Nanobody design against a Motiliproteus acyl-CoA thioesterase

Target sequence: MTFSIDHPIRWGDMDALGHLNNTLYFRLFEEARVQWLAEIGSDFTNSDQGPVIVHAACDFLYPVVYPATTRVSITVEEIGRSSFVLAHHLSTAQQPERTFAEGPCKVVWIDYRQNRSVPLPDSIRQKLERYRREQ

Starting nanobody, numbered sequentially rather than by an antibody scheme: EVQLVESGGGLVQAGGSLRLFCAASGFISDDSHMAWLRQAPGKRREWVALIGSFGFPQYADSVKDRFTISRDNAKNTVSLQMNSLKPEDTAIYFCARFSILRGPLWGQGTQVTVSS

Predicted complex (target, then binder):
Amino acid sequence: MTFSIDHPIRWGDMDALGHLNNTLYFRLFEEARVQWLAEIGSDFTNSDQGPVIVHAACDFLYPVVYPATTRVSITVEEIGRSSFVLAHHLSTAQQPERTFAEGPCKVVWIDYRQNRSVPLPDSIRQKLERYRREQ
Amino acid sequence: EVQLVESGGGLVQAGGSLRLFCAASGFISDDSHMAWLRQAPGKRREWVALIGSFGFPQYADSVKDRFTISRDNAKNTVSLQMNSLKPEDTAIYFCARFSILRGPLWGQGTQVTVSS
């Protein structure tokens, strides 16, 4: 499966060149991740453990200009014992076939009290498999 | 220790309106995402509405144009205005906080019952 969300961009999100501020691409990826986590973790109630981002990158391929509605999609590329890698892809509703930005994000599951990695809960692992990129 | 407390649930006739409130007992950072989820009898909990750091709301297709999520960071509250209610909206509604740096927080839930 692929998770996708749309987000209308505001004029105030533009930089001096009239392009979406580069730092906001990471925030758009974050918005999609948190909504995706809300869907896959809706039954997960243990507040003492959860995700932490250990690596994130973004390739800025084509500028987004106002007005636009961004479309961020998420798939799972890799699933480890305590970690997984997400692939983010940004297009717009107006140009859904054009890639404006993309990048990976590595997530580690940790025990927040002990600040150390723990195995992915089985329920989370099963849901991550649903979003694995098909080949 | 932050706690989330929901209120405003109850019984309402189809076509009616309710407003749910969620109050946080402690600091919730501006970059946290607040959400409403619901669980109908015999069904999995599902997300209903989410409002994040950009302040743009997101809605499940089943409630779009009928429900409005609002966030007041100064008062540490999130609300859900529910209009044109249908019997299928009957569920326990949960407020939640999601963050990439902390585990999720869940409220205890408030019952919404929509009679036909």

All structures and outcomes here are computed predictions, untested by experiment.

1. Problem: The starting binder has no reliable placement on the target, so its CDR3 residue F98 has no known contacts. Is it predicted to bind better with F98W? Solution: No, worse. The placement remains uncertain, leaving no contacts to explain why the larger ring fares poorly. F98 stays.

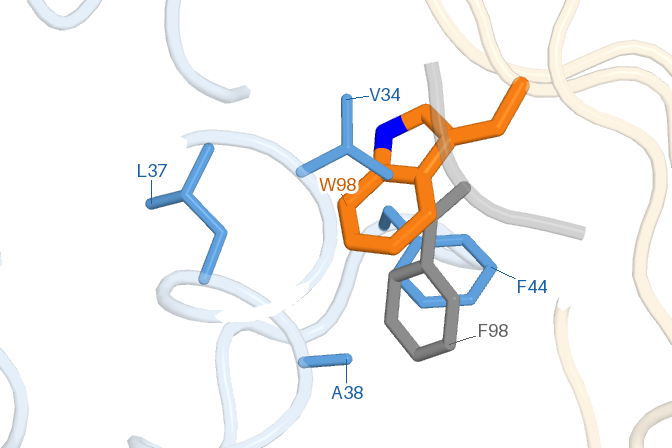
F98W near target V34, L37 and F44, with the old side chain gray, the new one orange and target residues blue. In every panel, a dashed line is a polar contact in that particular model; the text goes by what most predictions agree on, which may be fewer bonds.

2. Problem: Binder F54, in CDR2, likewise has no defined partners. Is the F54L variant a stronger or weaker predicted binder than the parent sequence, the best design so far? Solution: Neither, about on par. Exchanging the ring for a smaller hydrophobic group leaves the placement unresolved, and the change is dropped.

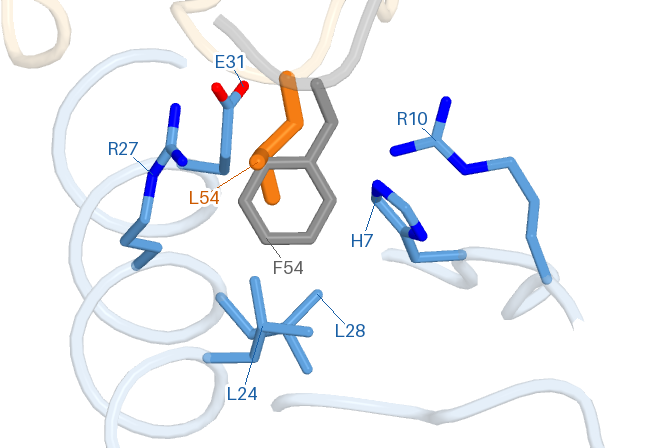
F54L near target H7, R27, L28 and E31.

3. Problem: Binder I100, in CDR3, has no dependable contacts either. Does the I100L variant show enhanced predicted affinity? Solution: Yes, enhanced. L100 nestles against target V34, L37, P51 and I53, and forms a backbone-to-backbone hydrogen bond with I53. Leucine branches farther from the backbone than isoleucine, which may fit this hydrophobic patch between helix and strand better. I100L joins the parent sequence.

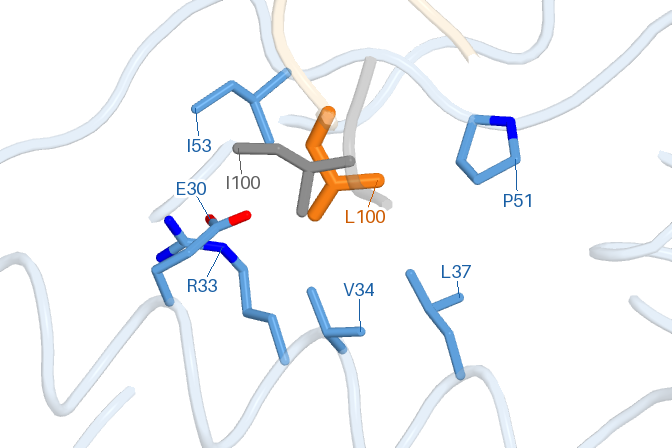
I100L near target V34, L37, P51 and I53.

4. Problem: Binder L50, in CDR2, rests against target V34. Is binding predicted to improve with L50I? Solution: No, it worsens. I50 touches target F44 instead of V34. Both side chains are hydrophobic, so leucine's shape probably matters for meeting the helix. L50 stays.

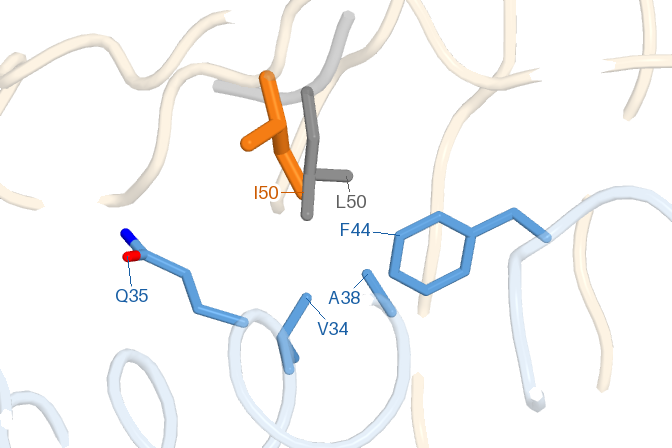
L50I near target V34 and F44.

5. Problem: Binder Q58, in CDR2, lies against target Q35 and hydrogen-bonds to its backbone. Does Q58R make a stronger or weaker predicted binder? Solution: Neither, about on par. R58 still touches Q35 and forms a salt bridge with target E39, but loses the hydrogen bond. The gain and loss may cancel, and the change is not kept.

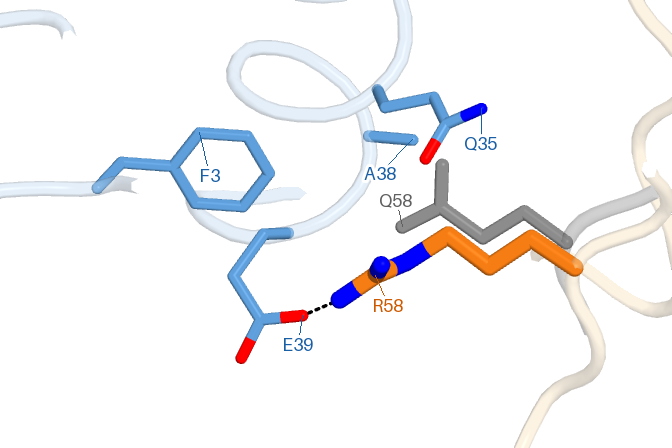
Q58R near target Q35, A38 and E39.

6. Problem: Binder G52, in CDR2, only grazes target E31. Does G52Q enhance predicted affinity? Solution: No, it is greatly diminished. The binder can no longer be placed reliably. A long side chain probably lacks room this close to the target helix, and G52Q is discarded.

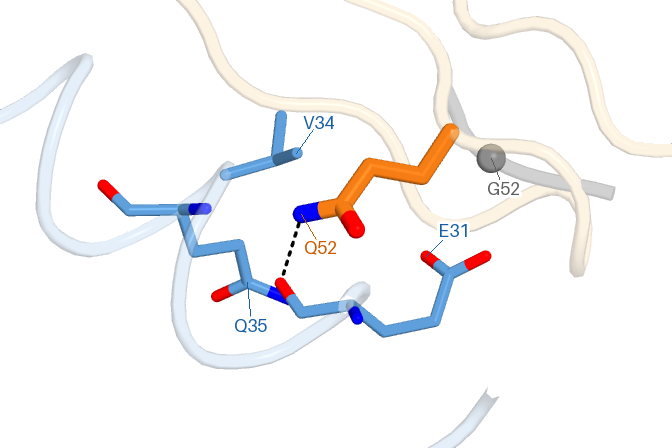
G52Q near target E31, V34 and Q35.

7. Problem: Binder L100 contacts target V34, L37, P51 and I53, with a backbone hydrogen bond to I53. Is the binder expected to bind better with L100V? Solution: No, worse. Its placement becomes uncertain. Valine is shorter than leucine and, like the original isoleucine, branches beside the backbone, so it may fill the patch poorly. L100 stays.

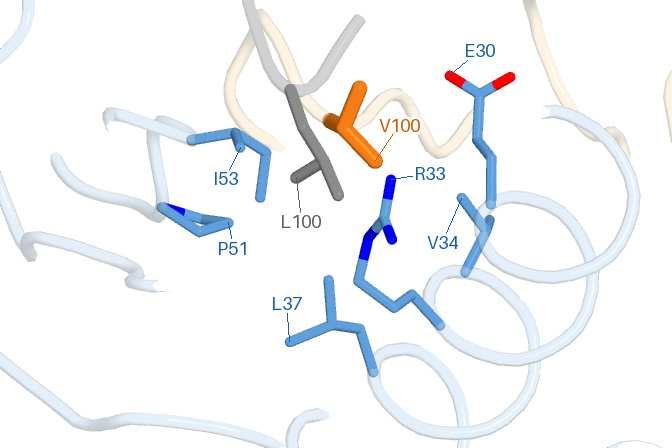
L100V near target V34, L37, P51 and I53.

8. Problem: Binder F98 now brushes target F44. Is the F98K variant a stronger or weaker predicted binder? Solution: Much weaker. No dependable binding arrangement remains. A charged lysine likely suits these hydrophobic surroundings badly, and the earlier tryptophan result suggests that size matters too. F98 stays.

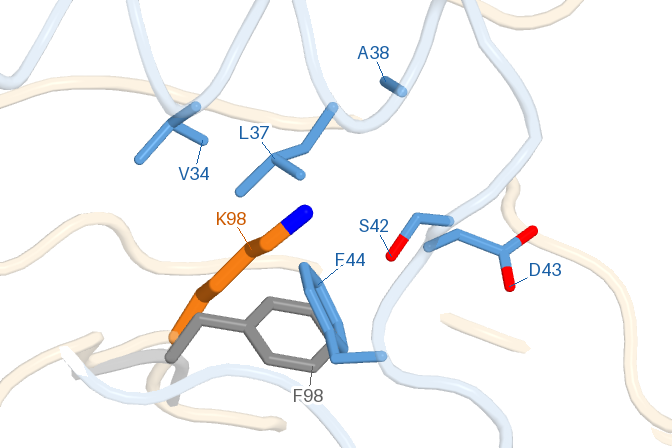
F98K near target V34, L37 and F44.

9. Problem: Binder G52 has only its slight contact with target E31. Does the G52T variant show enhanced predicted affinity? Solution: Yes, greatly enhanced. T52 sits against E31 and hydrogen-bonds to it. Binder H33 leaves E31 to hydrogen-bond with target E30, binder F56 meets target Q35, and binder W47 loses target A38. Threonine seems short enough to fit where glutamine does not, while offering a hydroxyl to the carboxylate. G52T is carried forward.

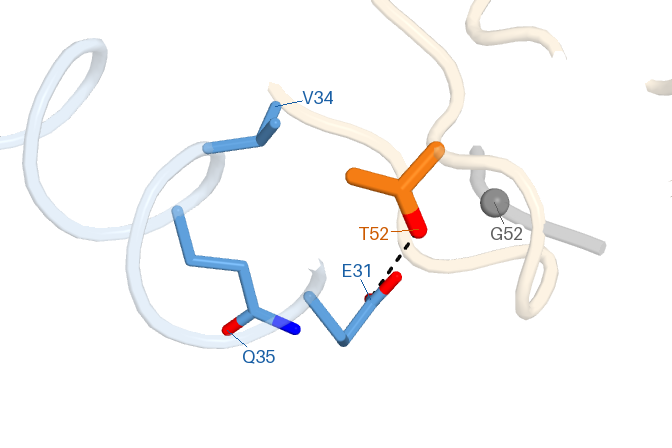
G52T near target E31, V34 and Q35.

10. Problem: In the binder's CDR2, F54 covers target H7, R27, L28 and E31, F56 touches Q35, and Q58 skims Q35, A38 and E39. Is predicted binding better with F54L, F56Y and Q58R together? Solution: No, about the same. L54 retains only H7 and E31. Y56 touches both and hydrogen-bonds to H7, while R58 hydrogen-bonds to Q35 and pairs with E39. Binder A35, R45 and W106 also gain contacts at target T45 and N46. These gains may merely offset the reduced coverage at position 54. The parent sequence is unchanged.

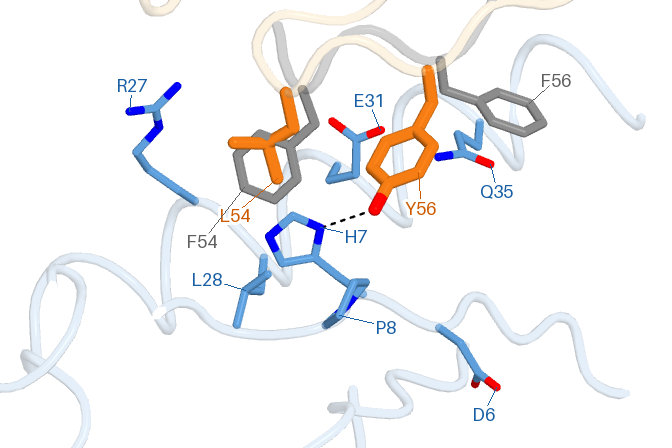
F54L and F56Y near target H7, R27, L28, E31 and Q35.

11. Problem: Binder P57, in CDR2, makes no lasting target contact. Is the P57T variant expected to bind more strongly or more weakly? Solution: Neither, about on par. T57 also stays off the target, which may be why it matters little. Elsewhere, binder H33, F98 and L100 lose contacts with target E30, T45 and R33, respectively, without evident cost. P57 stays.

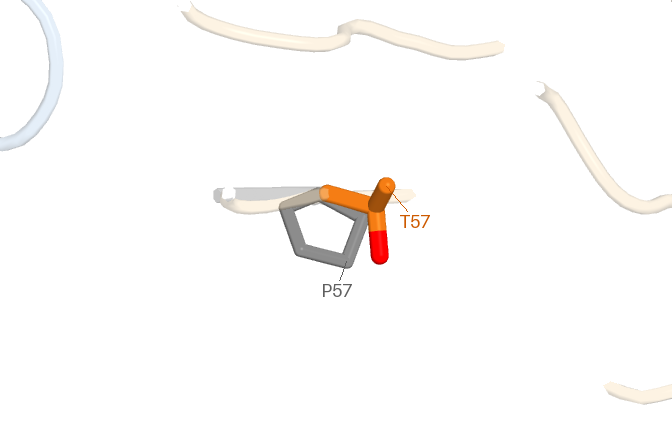
P57T, with no target residue close enough to be drawn.

12. Problem: The ring of binder F54 lies against target H7, R27, L28 and E31. Does F54L alone enhance predicted affinity over the present parent sequence? Solution: No, it is diminished. L54 loses target L28, and binder L37 loses target T45, although binder F56 gains target E31 and binder W106 hydrogen-bonds to the target T45 backbone. Leucine may cover this surface less fully, a cost that might not show in round 2, when the placement is unresolved. F54 stays.

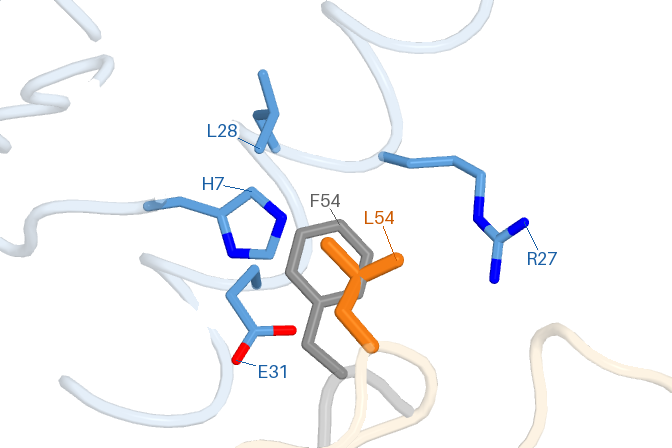
F54L near target H7, R27, L28 and E31.

13. Problem: Binder M34, in CDR1, has no persistent target contact, F54 meets target H7, R27, L28 and E31, and F56 touches target Q35. Is predicted binding better with M34G, F54L and F56G together? Solution: Yes, better. G34 stays off the target, G56 only grazes E31 and Q35, and L54 keeps all of phenylalanine's partners, including L28. Binder A35, R45 and T52 gain contacts with target T45, N46 and V34, respectively, while binder L100 loses target P51. Removing bulk may let the loops settle and leucine fit, but no single change can be credited. All three are carried forward.

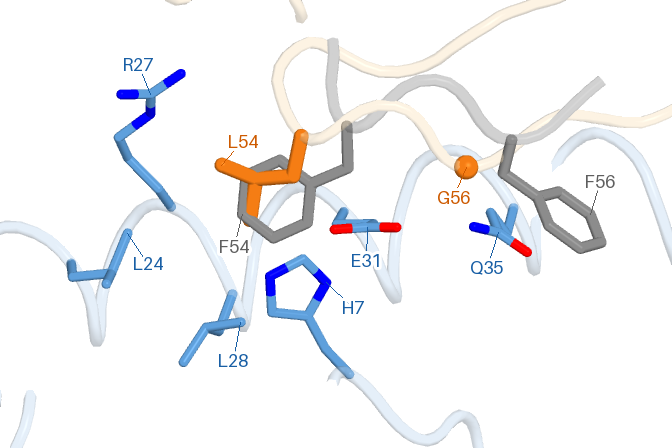
F54L and F56G near target H7, R27, L28, E31 and Q35.

14. Problem: Binder D31, in CDR1, brushes target R27, and binder Q58 rests on target Q35, hydrogen-bonding to its side chain and backbone. Do D31L and Q58R together make a stronger or weaker predicted binder? Solution: Stronger. L31 lies against R27, perhaps along its hydrocarbon stem. R58 contacts target Q35 and A38 and forms a salt bridge with E39. Binder D30 loses a backbone hydrogen bond to R27, and binder T52 loses contact with Q35. Q58R alone makes little difference in round 5, but that is a different parent sequence and D31L is never tried alone, so the credit cannot be divided. Both are kept.

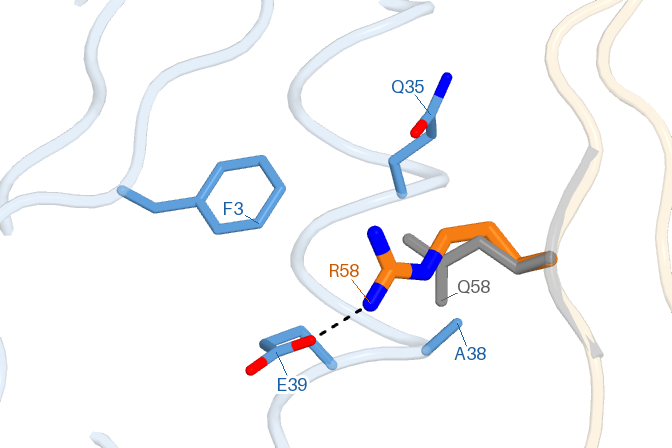
Q58R near target Q35, A38 and E39.

15. Problem: Binder T52 hydrogen-bonds to target E31 and touches E31 and V34. Does the T52R variant show enhanced predicted affinity? Solution: No, greatly diminished. The binder loses its reliable placement. Arginine could in principle pair with glutamate, but like glutamine it is probably too long for this spot. T52 stays.

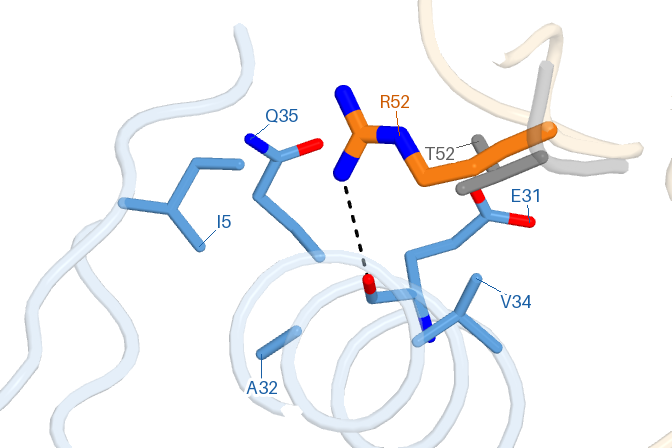
T52R near target E31, V34 and Q35.

The best design comes from round 14 and carries D31L, M34G, G52T, F54L, F56G, Q58R and I100L. It is predicted to bind far better than the start, with a confidently modelled interface.

Final sequence: EVQLVESGGGLVQAGGSLRLFCAASGFISDLSHGAWLRQAPGKRREWVALITSLGGPRYADSVKDRFTISRDNAKNTVSLQMNSLKPEDTAIYFCARFSLLRGPLWGQGTQVTVSS

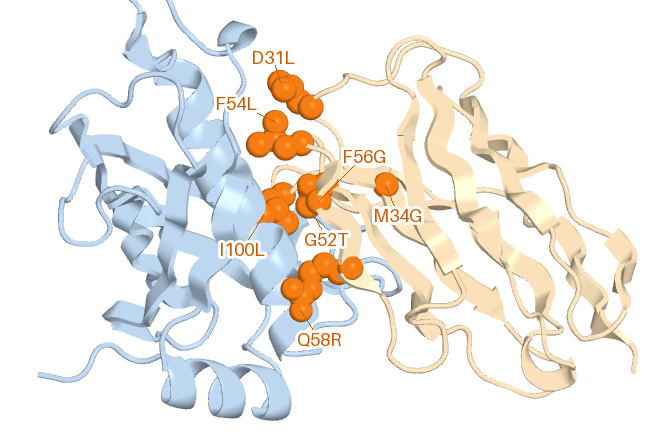
The final complex, with the target pale blue, the binder pale orange and side chains that differ from the start as orange spheres.

The predictions favor a binder that follows the target helix from R27 to E39. They most clearly favor threonine at binder position 52, short and able to hydrogen-bond to target E31, and leucine at 100, filling the patch around target V34, L37 and I53. Binder L50 and F98 add hydrophobic contact at target V34, with F98 also reaching F44 and T45. Binder H33 and S53 hydrogen-bond to target E30 and R27, while framework residues L37, R45 and W106 hold the target loop around T45 and N46.

Leucine at binder position 54, against target H7 and L28, is favored only alongside glycines at 34 and 56. Leucine at 31, against target R27, and arginine at 58, facing target E39, are supported as a pair. The predictions argue against long side chains at 52, branching next to the backbone at 50 or 100, and lysine or tryptophan at 98.